# Side-chain replacements in a nanobody against a DinB-like protein

The nanobody covered a largely helical surface of its target, a DinB-like domain-containing protein from a Chloroflexota bacterium. Alanines, aromatic rings and charged groups lay side by side there, bordered by loops that offered backbone hydrogen bonds.

Target sequence: MENIEELRLAIEVNREYFTNALKNSEAEWNSGNGDRWGPKAIFAHVLDTEIWYSNRISEVLTNTTHTWETGSLSNLDHAMQLQQEVITLVNSVFSSIEQGDLKKYVEMYREYSHDIAGVLHASADHFIDHMQQINSLNSAVCD

Starting nanobody: QVQLQESGGGLVQAGGSLRLSCAASGNTEGIFRMGWYRQAPGKEREFVAAIFVIGDPEYADSVKGRFTISRDNAKNTVYLQMNSLKPEDTAVYYCASLDNDYWGQGTQVTVSS

All structures and binding outcomes described here were computed, and none was measured. Numbering runs sequentially along each chain, without an antibody scheme. Each mutant carried two replacements in the nanobody and was compared with the baseline, the best design up to that point.

1. Replacing V with H at position 53 and I with L at position 54 greatly reduced predicted binding. Both original CDR2 residues had hydrogen-bonded through their backbones to target D48, and I54 had nestled against target A44, L47, W68 and L82. The mutant could not be placed reliably, suggesting that this segment was sensitive to side-chain size or shape.

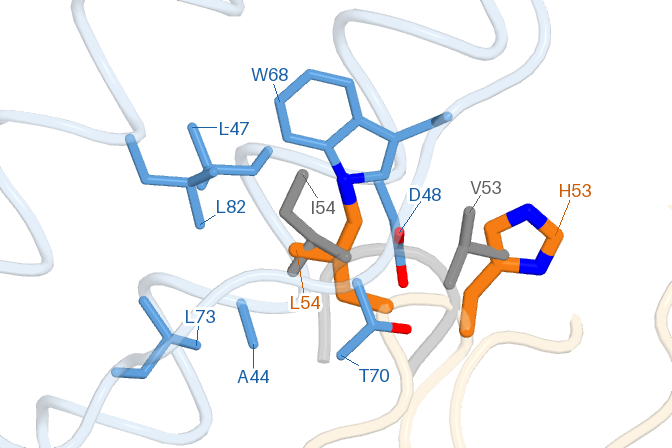
V to H at position 53 and I to L at position 54 near target A44, D48 and W68, with old side chains gray, new ones orange and target residues blue. Only one of the repeated predictions is pictured each time, with dashes for its possible hydrogen bonds; the text goes by what most predictions agree on, which may be fewer bonds.

2. F to M at position 32, with R to Y at position 33, made a far poorer predicted binder. In CDR1, F32 had rested on target H45, D48, T49 and W52, while R33 had hydrogen-bonded to the backbone of target G34. No dependable complex emerged, and either replacement could have been responsible.

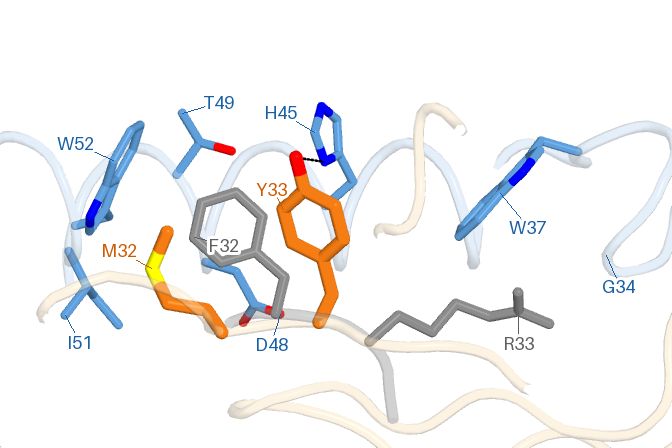
F to M at position 32 and R to Y at position 33, beside target G34, W37 and W52.

3. G to M at position 30 and G to L at position 55 brought a large predicted loss. Nanobody G30 had only grazed target W52, and G55 had brushed target T70, G71 and L73. The mutant's placement was uncertain; the loops may have needed glycine's small size or backbone freedom.

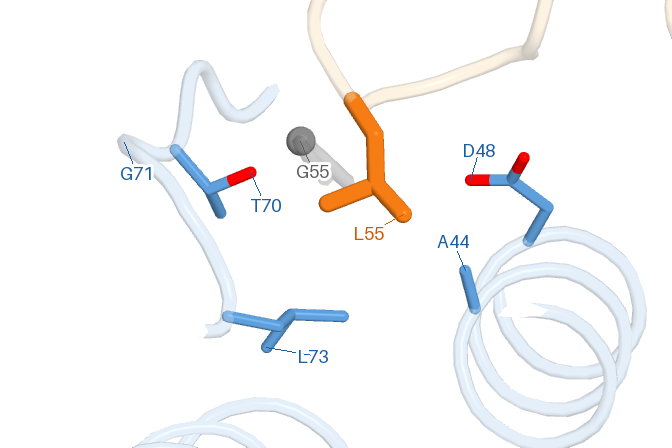
G to L at position 55, near target T70, G71 and L73.

4. With F to Y at position 52 and G to L at position 55, the modelled interaction became much weaker. Nanobody F52 had sat among target W37, A41, A44, H45 and D48, where an added hydroxyl might not fit. However, no clear binding mode was found, and the leucine shared with mutant 3 could also explain the loss.

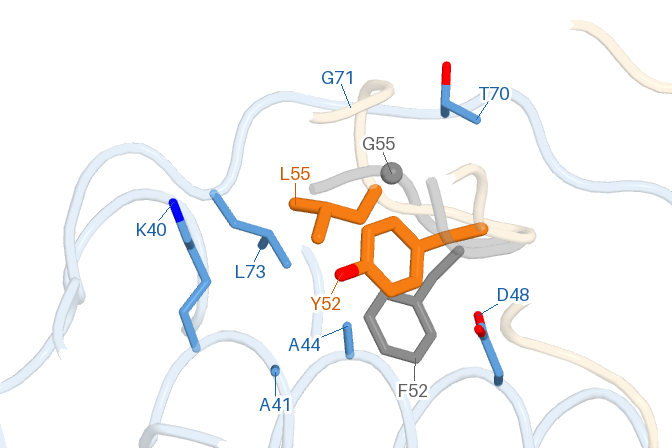
F to Y at position 52 and G to L at position 55, with target A41, A44 and L73.

5. I to F at position 54, paired with D to V at position 99, was predicted to be severely damaging. Nanobody I54 had occupied a hydrophobic patch, whereas D99 in CDR3 had scarcely reached target W37. Crowding by the new ring seemed plausible, although there was no trustworthy complex to confirm it.

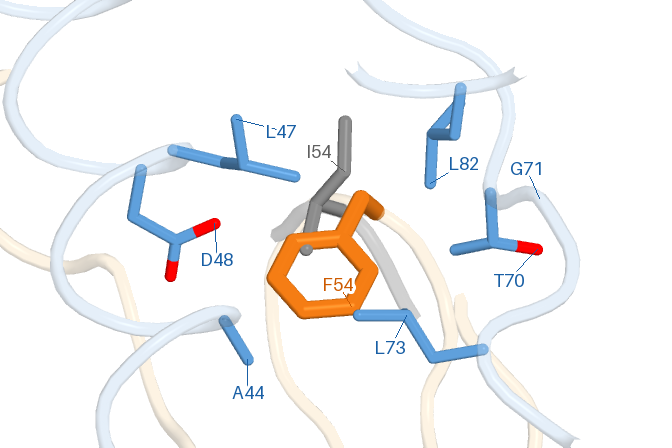
I to F at position 54, overlaid on the baseline pose near target A44, L47 and L82.

6. E to Y at position 29 and D to R at position 56 sharply reduced predicted binding. The first removed a negative charge near target E59, but the second put a positive charge where D56 had formed a salt bridge with target K40. Repulsion there may have outweighed any relief, though the new contacts could not be established.

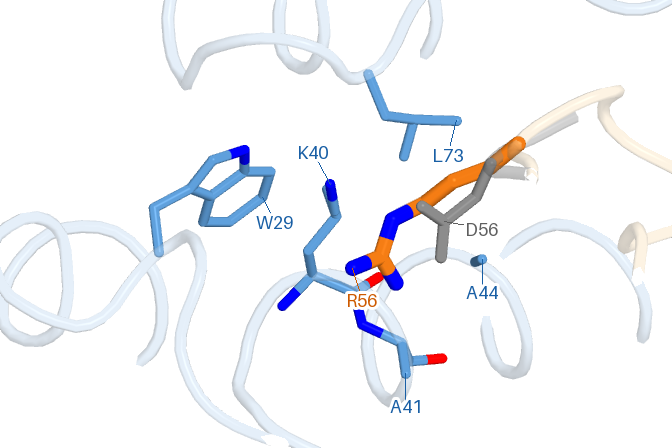
D to R at position 56, overlaid on the baseline pose near target K40 and A41.

7. I to V at position 54 and E to D at position 58 improved predicted binding. Valine, one carbon smaller, kept the packing against target A44, L47, W68 and L82 and the backbone hydrogen bonds to target D48 and G71. Where E58 had only skimmed the surface, the shorter D58 hydrogen-bonded to the backbone of target G34. Nanobody Y37 also gained a hydrogen bond to target D35. These bonds may have helped, but neither replacement was tested alone. Both entered the baseline.

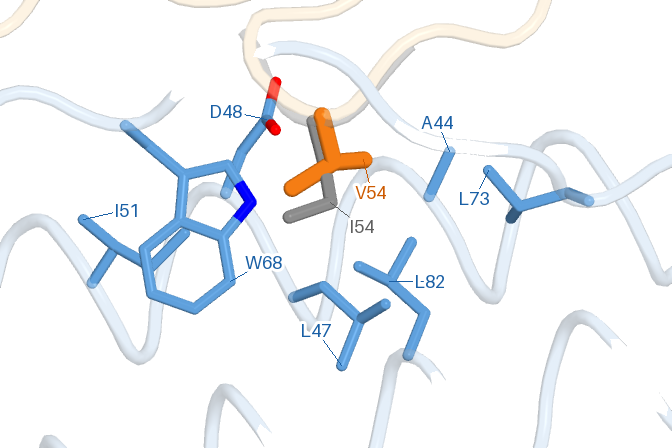
I to V at position 54, among target A44, L47, W68 and L82.

8. F to L at position 32 and L to P at position 98 gave a better predicted binder, and both were carried forward. L32 still met target D48 and W52 but lacked the ring's contacts with target H45 and T49. L98 had lightly touched target D35, whereas P98 made no consistent contact, and the bond from nanobody Y37 disappeared. The contacts did not explain the gain; proline might have favorably stiffened CDR3.

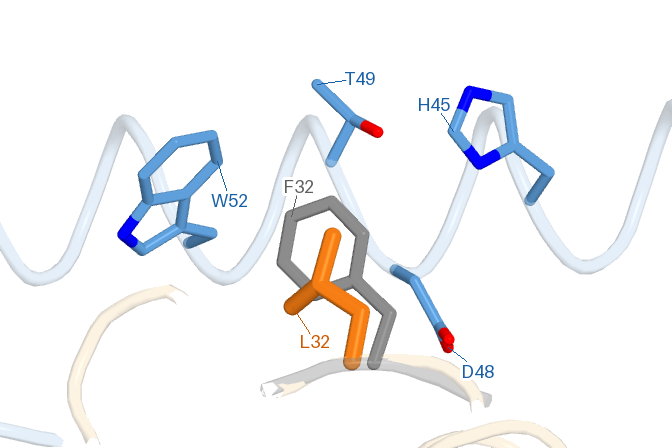
F to L at position 32, facing target H45, D48, T49 and W52.

9. L to I at position 32 and R to K at position 33 caused a large predicted loss, leaving no reliable placement. In the baseline, L32 had lain against target D48 and W52, and R33 had bonded to target G34 while leaning on target W37. Hydrophobicity and charge were preserved, so leucine's shape or arginine's broad, flat tip probably mattered.

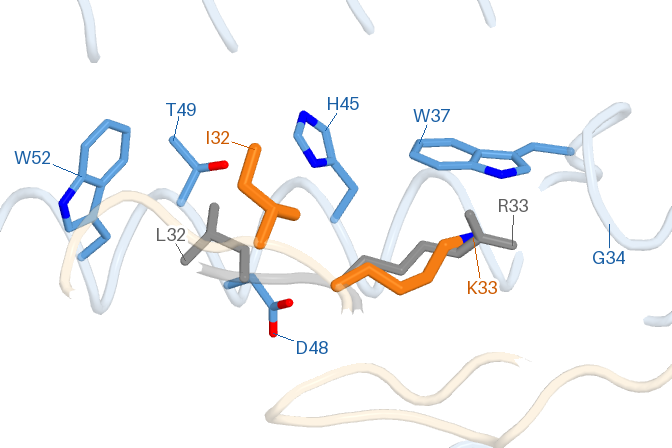
L to I at position 32 and R to K at position 33, overlaid on the baseline pose by target G34, W37 and W52.

10. After L to I at position 32 and V to T at position 53, the modelled interaction was far weaker and its geometry uncertain. Threonine resembles valine in shape but introduced a hydroxyl where V53 had packed against target D48. Isoleucine, which branches nearer the backbone than leucine, was shared with mutant 9 and was also suspect.

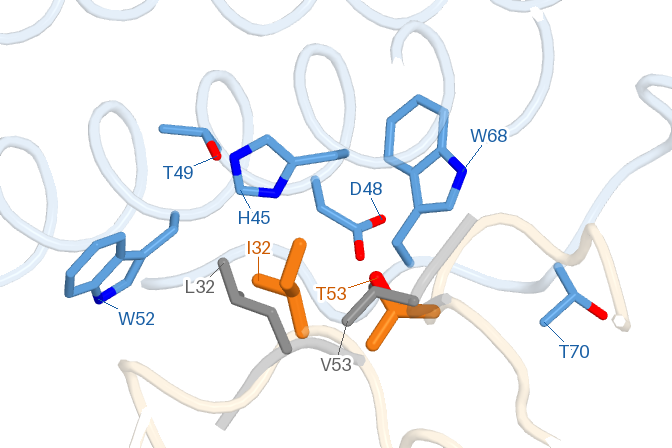
L to I at position 32 and V to T at position 53, overlaid on the baseline pose by target D48 and W52.

11. E to K at position 29 with R to H at position 33 yielded a poorer predicted binder. K29 kept a backbone hydrogen bond to target W52, but the baseline's salt bridge with target R56 gave way to neighboring positive charges. H33 touched target W37 and H45 but lacked arginine's bond to target G34. The nanobody shifted, gaining contacts that included a salt bridge from its R45 to target D35, while its F47 and F52 lost packing. The new contacts apparently failed to compensate.

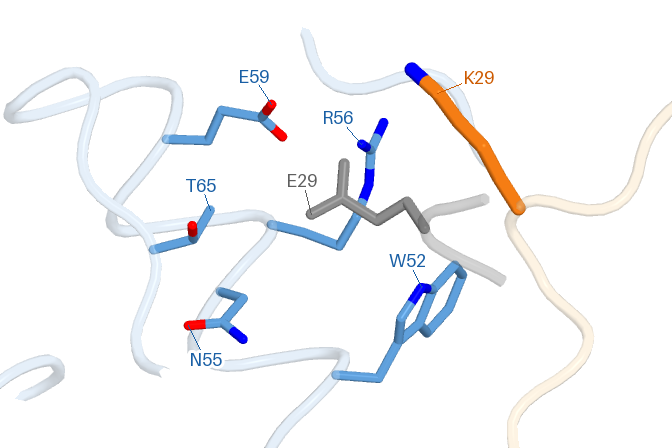
E to K at position 29, near target W52, R56 and E59.

12. G to R at position 30 and V to A at position 53 were predicted to be highly damaging together. R30 only brushed target W52, as glycine had, along with target Y109. A53 retained the backbone bond to target D48 but lost valine's packing there. That loss may have contributed, but contacts were gained elsewhere, and the size of the drop remained unexplained.

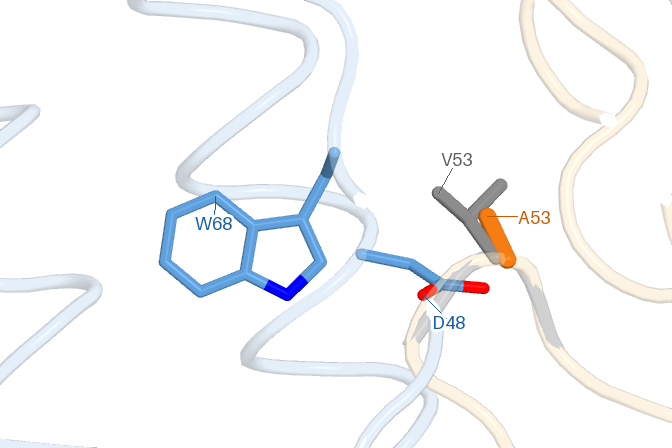
V to A at position 53, beside target D48 and W68.

13. Replacing L with R at position 32 and D with L at position 99 left predicted binding greatly reduced. Nanobody D99 had been peripheral, while L32 had pressed against target D48 and W52. Arginine might have paired with that aspartate, yet no convincing complex formed, perhaps because the spot favored hydrophobic packing.

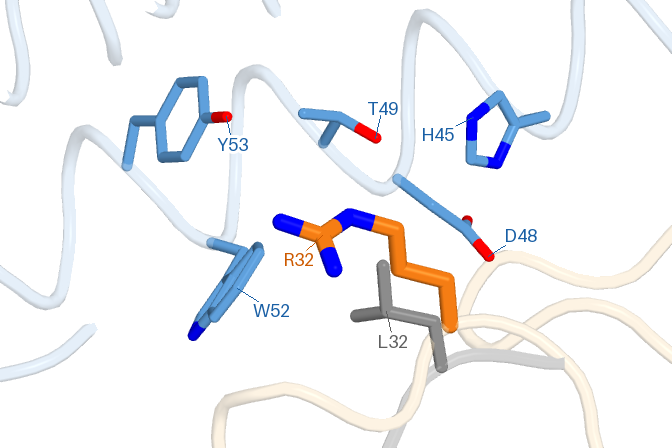
L to R at position 32, overlaid on the baseline pose near target D48 and W52.

14. E to L at position 29 and F to Q at position 52 made the modelled interaction much weaker. The pair removed both the charge that had paired with target R56 and the ring that had spanned target W37, A41, A44, H45 and D48. The new arrangement was unresolved, but flexible, polar glutamine seemed an unlikely substitute for that ring.

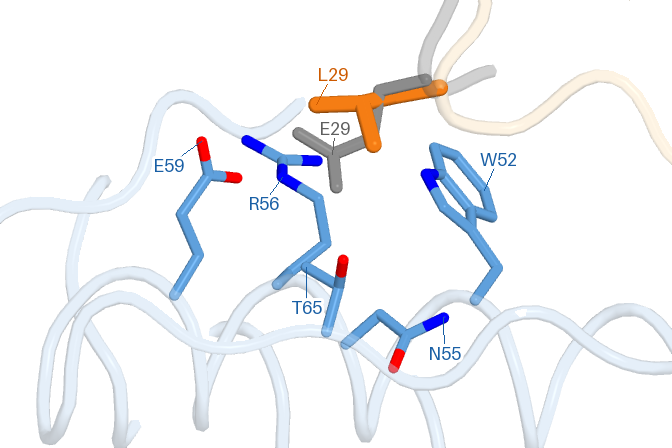
E to L at position 29, overlaid on the baseline pose near target W52, R56 and E59.

15. V to F at position 54 with D to E at position 58 produced a far poorer predicted binder, with no dependable placement. V54 had fitted the hydrophobic patch around target L47, and D58 had engaged target N33 and G34. Because the starting design had accommodated E58, the bulky phenylalanine, also present in mutant 5, was the likelier cause.

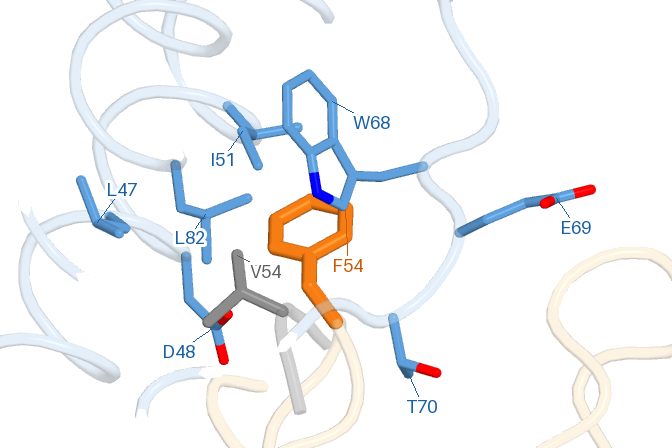
V to F at position 54, overlaid on the baseline pose among target L47, W68 and L82.

The best design overall was mutant 8, a far better predicted binder than the start, with a confidently modelled interface. It combined F to L at position 32, I to V at position 54, E to D at position 58 and L to P at position 98.

Final nanobody: QVQLQESGGGLVQAGGSLRLSCAASGNTEGILRMGWYRQAPGKEREFVAAIFVVGDPDYADSVKGRFTISRDNAKNTVYLQMNSLKPEDTAVYYCASPDNDYWGQGTQVTVSS

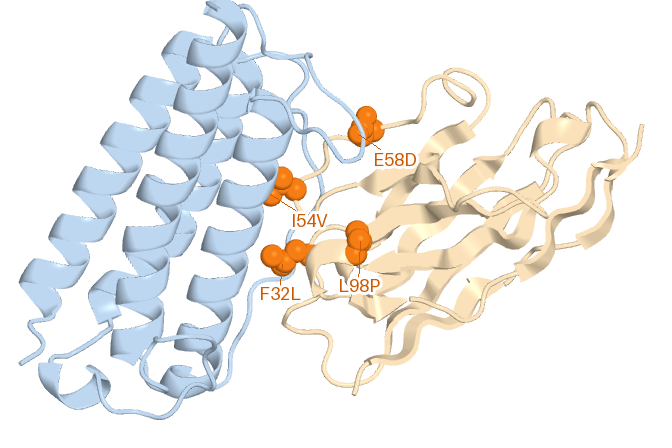
The whole final complex, with the target pale blue, the nanobody pale orange and side chains that differ from the start as orange spheres.

Against this target, the predictions favored an interface centered on the nanobody's CDR2: an aromatic F52 against the helix, compact hydrophobic valines at 53 and 54 with their backbones bonded to target D48, and glycine at 55. In CDR1, they favored leucine at 32 against target W52 and arginine at 33 beside target G34 and W37. Acidic nanobody residues completed the site, with E29 meeting target R56, D56 meeting target K40 and D58 meeting the target backbone at G34. Framework residues F47, R71 and N73 added support, while P98 was accommodated without a steady contact.

The predictions disfavored mutants with added bulk at nanobody positions 30, 54 or 55, reversed charges at 29 or 56, or replacements of R33, F52 or V53. Even pairs of close chemical relatives could bring large predicted losses. Since every replacement came with a partner, each of these single-position preferences remained an inference.